# Reading a minibinder interface on a Streptomyces DUF6197 protein

The target is a DUF6197 family protein from Streptomyces, possibly a single domain of it. Its binding site combines helical surface with several loops, mixing hydrophobic patches, exposed backbone and charged side chains.

Target sequence: MTTVSPEQTASILTASADYIETHGWHQGSLRNPNGAVCAMGAITTIAPPDANRQTSAAERVALAALARYLDLKPEPGDTSPIAMNPGLLVSAWNDDAEDADQVITAMRHTAKDLLGGAQ

The binder has 63 residues and presents two helices to that site.

Starting design: MSEEELEARLEAIEKRAKSYQEAVKAGNESEDDRERSEEYIGALKIYIPIVKKRLKEVREANQ

Co-folded model of the target and the binder:
């Protein structure tokens, strides 16, 4: 089965928030030399790749869920498919955030929303 | 979009592409981090020419 469940997605986002809280928050790239990560870097770390597509799908679904919860949109009038890429949207949002708490809270609230909708 | 909005967008995405490229060149990332960074850089490299074309069209329309 290649379907990614809301529970798996919520688990990834919760662990990603915990990872940022523990290791530090970073902007401008996935990870700095001290091990701090941006939102995408945390998700990439928590949903570690193996050779199969299921791991890759889990990362993509988590990024998309976060982007959807935050209502991240391309600029008005931008219809290019690349502008809808969840990694682009989340990374831009991360680098515009004021502090780590904005990112950590968003991930935890997205996870709660995913689990609450399952009830 | 206005000329100013497109200029700001282009500057932002070029800065982010450069920042990610510098992190990759530094060589401190794991293989997974590097692959993900390269994918993101690739997406930015597709997007940058699109924004540049739009900016050129707006500037010419304003002549």

Every structure and binding outcome here is a computer prediction, not a measurement. Each candidate is built on the best design so far and compared with it, and mutations carry forward only where stated.

## Helix 1 and the connecting loop

The first candidate is R16K, at a helix 1 arginine that rests against target S91 and A92. In this binder, R16K is predicted to reduce binding. The lysine variant cannot be placed reliably, so its contacts are unknown. Since the charge is preserved, arginine's reach or its flat guanidinium group may be what matters.

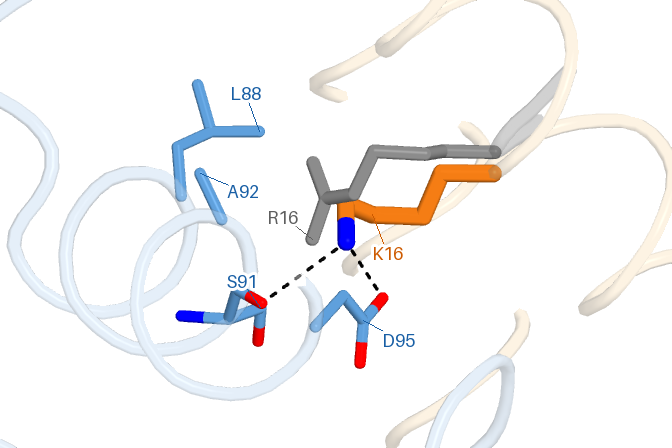
R16K beside target L88, S91, A92 and D95, with the old side chain gray, the new one orange and target residues blue. The close-ups each come from a single predicted structure, whose polar contacts are dashed; the text follows the consensus of the predictions, so the two can differ.

R9E reverses the charge of a helix 1 residue that forms a salt bridge with target E75. It leaves the binder's modelled hold looser. Again no trustworthy pose emerges, but swapping an attraction for repulsion between two acids is a likely cause.

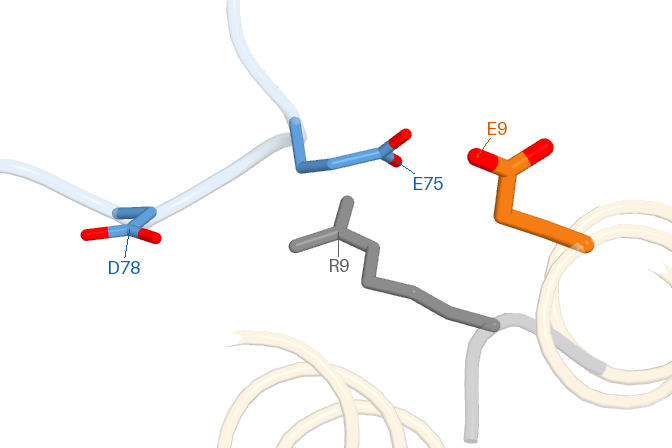
R9E with target E75 and D78.

N28Y changes a loop asparagine that has no lasting contact with the target. This form is predicted to grip more tightly, and it is carried forward. The tyrosine hydrogen bonds to the backbone of target R31 and lies against N32 and P33. The gain could come from these contacts or simply from removing asparagine from the loop.

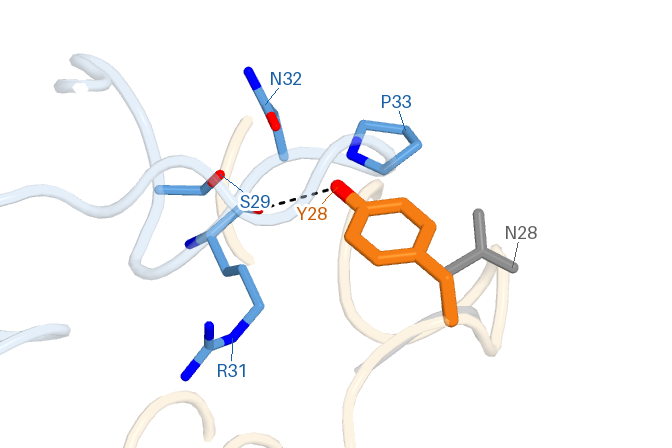
N28Y with target S29, R31, N32 and P33.

## Along the two helices

I13L/D33E pairs a helix 1 position that makes no steady target contact with a helix 2 aspartate that bridges to target R31. The variant is expected to bind more strongly, and both mutations stay. L13 remains out of contact, while E33 keeps the salt bridge and also packs against R31. The longer acid may fit better, but neither mutation is tested alone.

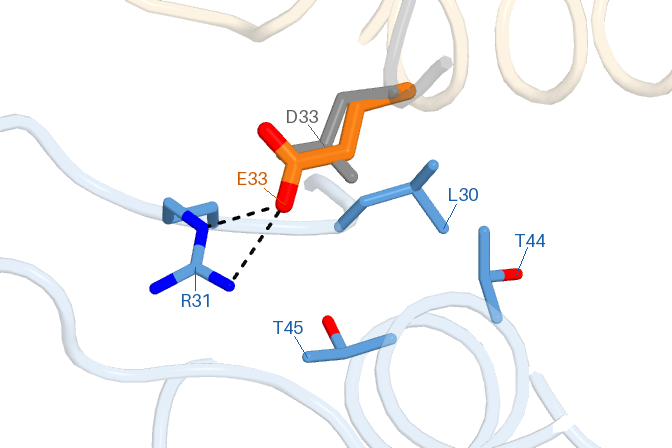
D33E with target L30, R31, T44 and T45.

R54Q removes a helix 2 charge that has no regular partner on the target. Computationally, it binds less favorably than the best design so far. Q54 finds no partner either, yet binder R16 loses a salt bridge to target D95, and binder Y47 leaves target L88. Nothing at position 54 itself explains the result.

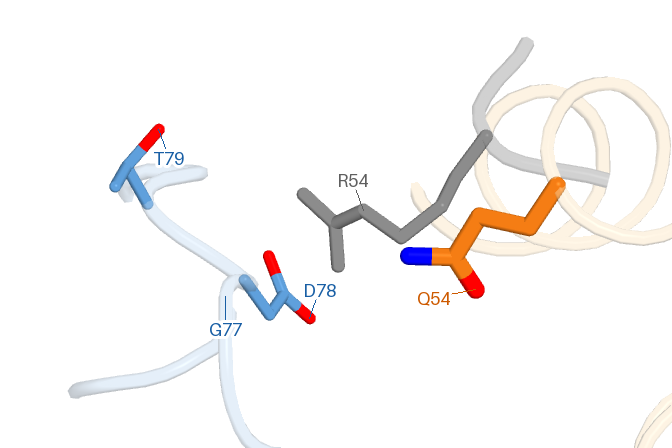
R54Q with target G77, D78 and T79.

S37A takes the hydroxyl from a helix 2 serine that only grazes target L30. The predicted outcome is a large loss of engagement. Alanine grazes L30 too, but binder Y20 loses target M40, and binder Y28 trades its hold on target R31 and N32 for L30. The serine may help indirectly by positioning its neighbors.

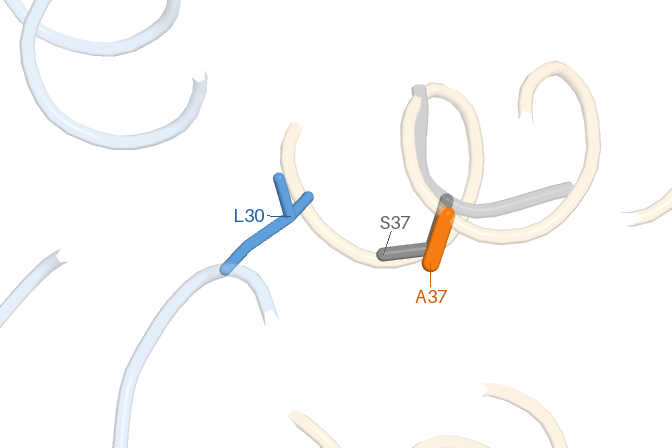
S37A with target L30.

A23S adds a hydroxyl to a helix 1 alanine that lightly brushes target S29. In this binder, the mutation lowers predicted binding. The serine hydrogen bonds to S29 and binder E35 meets target Q54, but binder S19 loses its packing against target G28, and binder E31 its bridge to target R53. The new bond apparently does not repay that rearrangement.

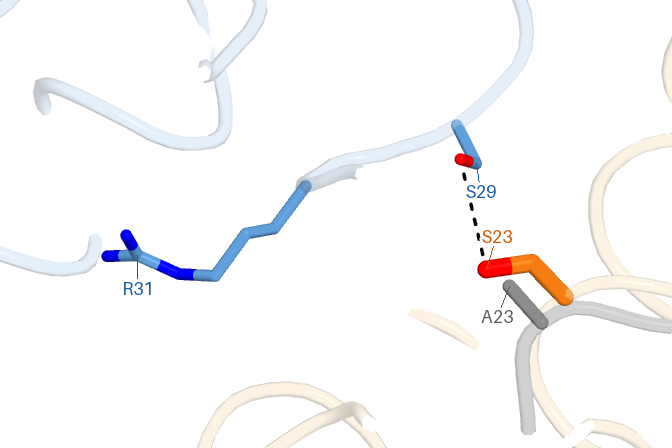
A23S with target S29 and R31.

Y20D replaces a helix 1 ring that spans target G28, S29, L30 and M40. It leaves the computed hold on the target looser. Aspartate touches only S29, while binder R16 moves from target A92 to G28 and S29. A short, charged side chain is probably a poor cover for the nonpolar surface of L30 and M40.

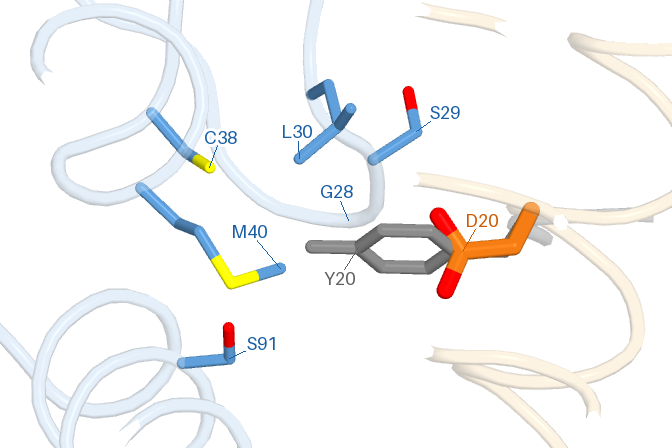
Y20D with target G28, S29, L30 and M40.

M1Y/E39K alters the N-terminal methionine, which leans on target E75, and a helix 2 glutamate that hydrogen bonds to target T55. This form is predicted to grip less tightly. Y1 keeps E75 and adds target P76, whereas K39 makes no stable contact. The lost hydrogen bond may outweigh the extra packing, although either mutation could be responsible.

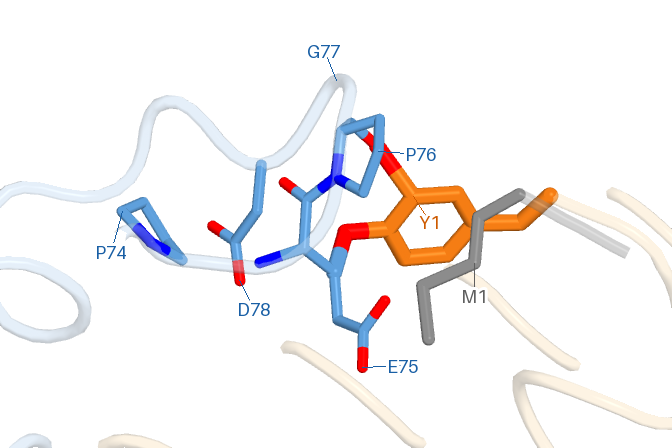
M1Y with target P74, E75, P76, G77 and D78.

## The face of helix 2

E31Q neutralizes a glutamate that packs and forms a salt bridge with target R53. The variant is expected to bind about as strongly, and it is not adopted. Glutamine has no steady target contact, which suggests that this bridge contributes little, as is common for ion pairs exposed to water.

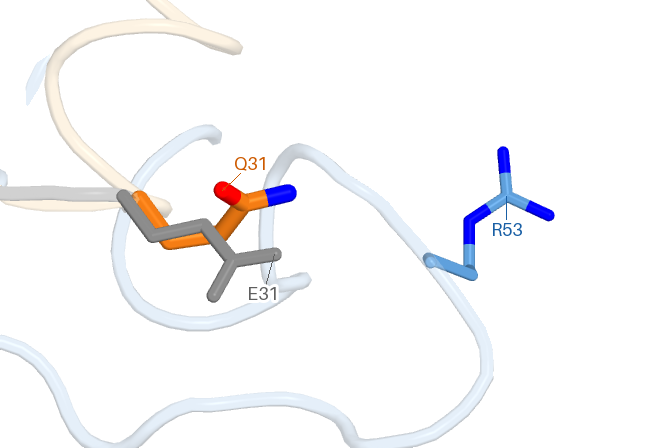
E31Q with target R53.

Y28T/R36L changes the loop tyrosine lying on target R31, N32 and P33, together with a helix 2 arginine. That arginine bridges to target E59, touches T44, and hydrogen bonds to T55 and the backbone of R53 and Q54. Computationally, this candidate binds far less favorably. T28 is out of contact, L36 touches only target L30 and T44, and binder E31 loses its salt bridge. Losing the arginine's polar network is a plausible cause, though the two mutations are not separated.

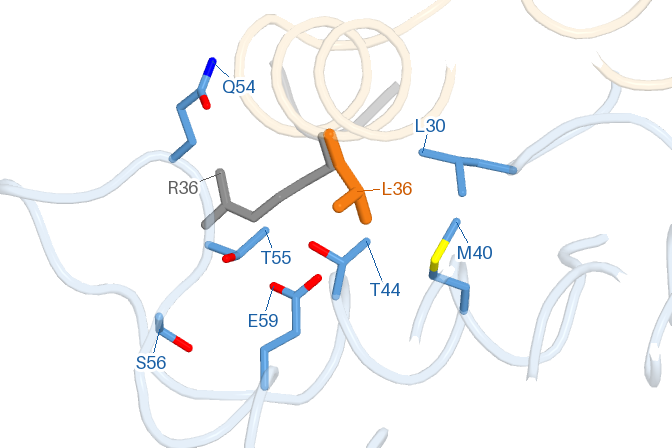
R36L with target L30, T44, Q54, T55 and E59.

S37Q/Y40M replaces the serine near target L30 and a tyrosine seated against target M40, G87, L88 and S91. The modelled outcome for engagement is a loss. Q37 packs against L30 and bonds to its backbone, and the new methionine keeps all the tyrosine's partners except S91. Binder R16 and Y20 pick up S91, but Y20 loses target M40 and binder Y47 loses target L88. Looser hydrophobic packing, from either mutation, may be to blame.

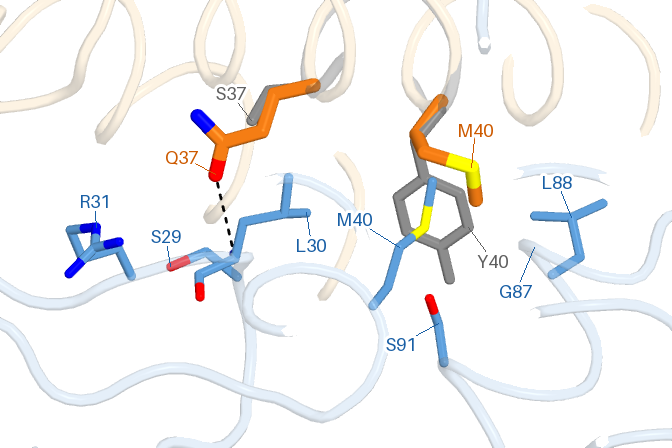
S37Q/Y40M with target L30, M40, G87, L88 and S91.

Y47W enlarges a helix 2 ring that hydrogen bonds to target D78 and also contacts I82, A83 and L88. In this binder, Y47W is predicted to boost binding greatly, and it is kept. Tryptophan retains a bond to D78 and packs against target E75, D78 and A92. Binder R9 and R16 gain salt bridges to target D96, and R16 bonds to the backbone of target D95. Binder M1 and R9 give up packing on E75, as R16 does on A92. The larger ring seems to seat the binder so that its arginines reach this acidic patch.

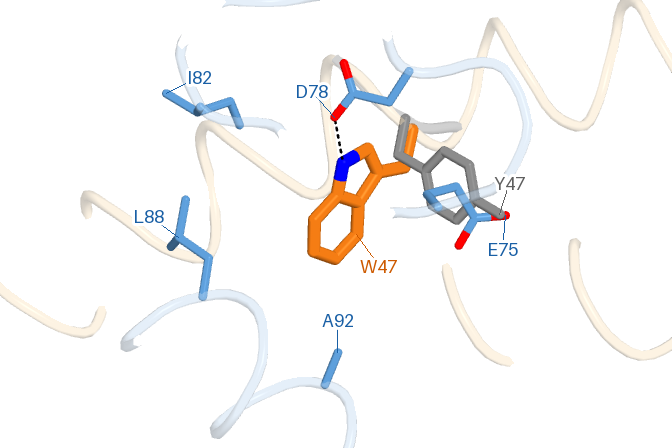
Y47W, with the old binder laid onto the new pose, beside target E75, D78, I82, L88 and A92.

## Positions facing the target's loops

E31V puts a nonpolar side chain in place of the glutamate paired with target R53. It leaves the predicted hold about as it was, so E31 stays. Valine makes no lasting contact, again suggesting that the bridge is dispensable.

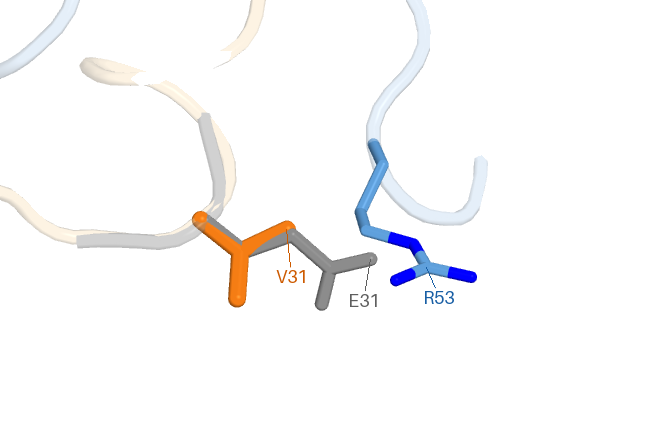
E31V with target R53.

D32L changes a helix 2 aspartate that just skims target T44 and R53. This form is modelled to grip far less tightly. Leucine packs against T44 and the pose shifts: binder R9 and R16 lose their bridges to target D96, R16 loses its bond to target D95, and the earlier packing on target E75 and A92 returns. A local hydrophobic gain appears to pull the binder from a better position.

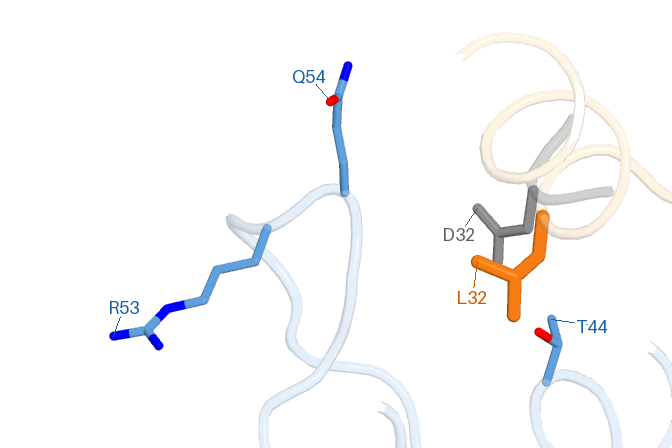
D32L with target T44, R53 and Q54.

S19E lengthens a helix 1 serine that sits against target G28 and hydrogen bonds to its backbone. The variant is expected to bind much less strongly. Glutamate still touches G28, but the bond is gone. This spot probably suits a small hydroxyl better than a bulkier carboxylate, which cannot donate a hydrogen bond.

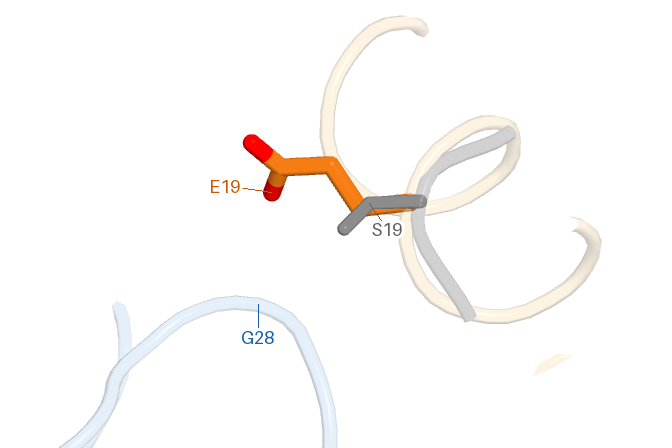
S19E with target G28.

I50L swaps isomers where helix 2 meets target G77 and D78. Computationally, it binds comparably to the best design so far, and I50 stays. Leucine touches the same two residues, so branching seems unimportant here.

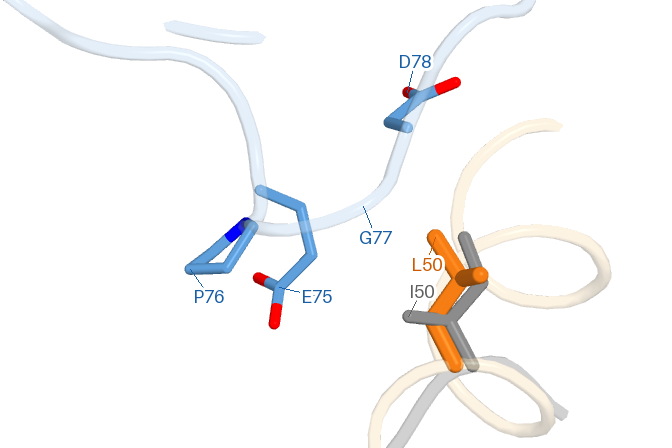
I50L with target E75, P76, G77 and D78.

Y28K replaces the loop tyrosine that bonds to the backbone of target R31 and covers N32 and P33. The predicted outcome is essentially no change in engagement, and Y28 remains. Lysine has no steady contact, and binder R36 loses its touch on target T44. The tyrosine's contacts therefore look optional, and may not explain its earlier advantage over asparagine.

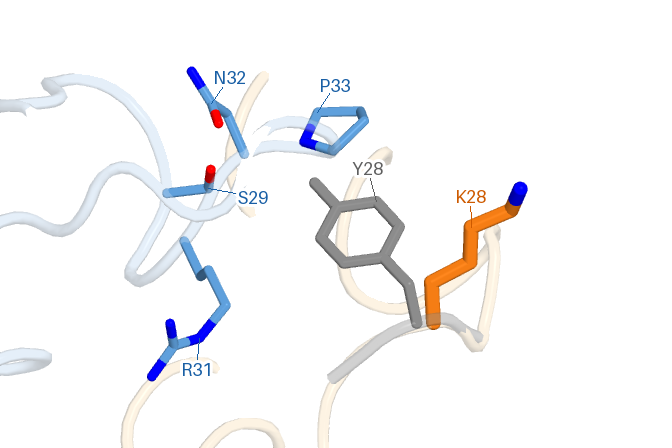
Y28K with target S29, R31, N32 and P33.

## The interface as a whole

The best design overall carries I13L/N28Y/D33E/Y47W. It is predicted to bind far better than the start, with a confidently modelled interface.

Final design: MSEEELEARLEALEKRAKSYQEAVKAGYESEDERERSEEYIGALKIWIPIVKKRLKEVREANQ

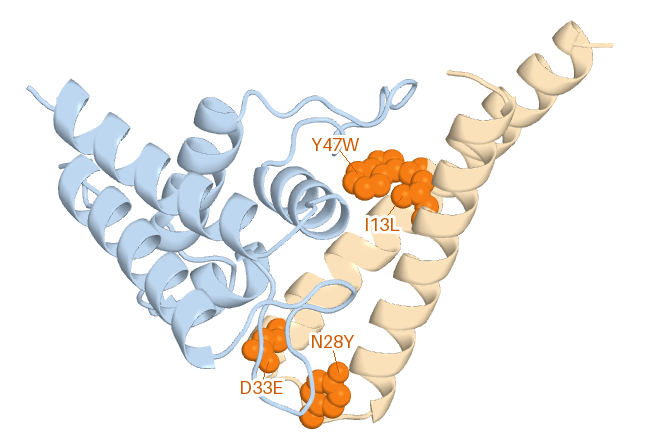
The final complex, with the target pale blue, the binder pale orange and side chains that differ from the start as orange spheres.

On helix 1, the predictions favor arginines at 9 and 16 facing the target's acidic E75, D95 and D96. Against the target loop from G28 to L30, they favor serine at 19, tyrosine at 20 and alanine at 23.

On helix 2, they most clearly favor tryptophan at 47, beside target D78. Paired mutations give less direct support for glutamate at 33 against target R31, arginine at 36 against target E59, and tyrosine at 40 over target L88 and S91. Binder positions 28, 31 and 50 tolerate some variation.

The changes to avoid are acids at binder positions 9, 19 and 20, lysine at 16, leucine at 32, alanine at 37 and glutamine at 54. The last three replace residues that hardly meet the target, if at all, yet each weakens predicted binding, so a residue with few contacts is not necessarily free to change.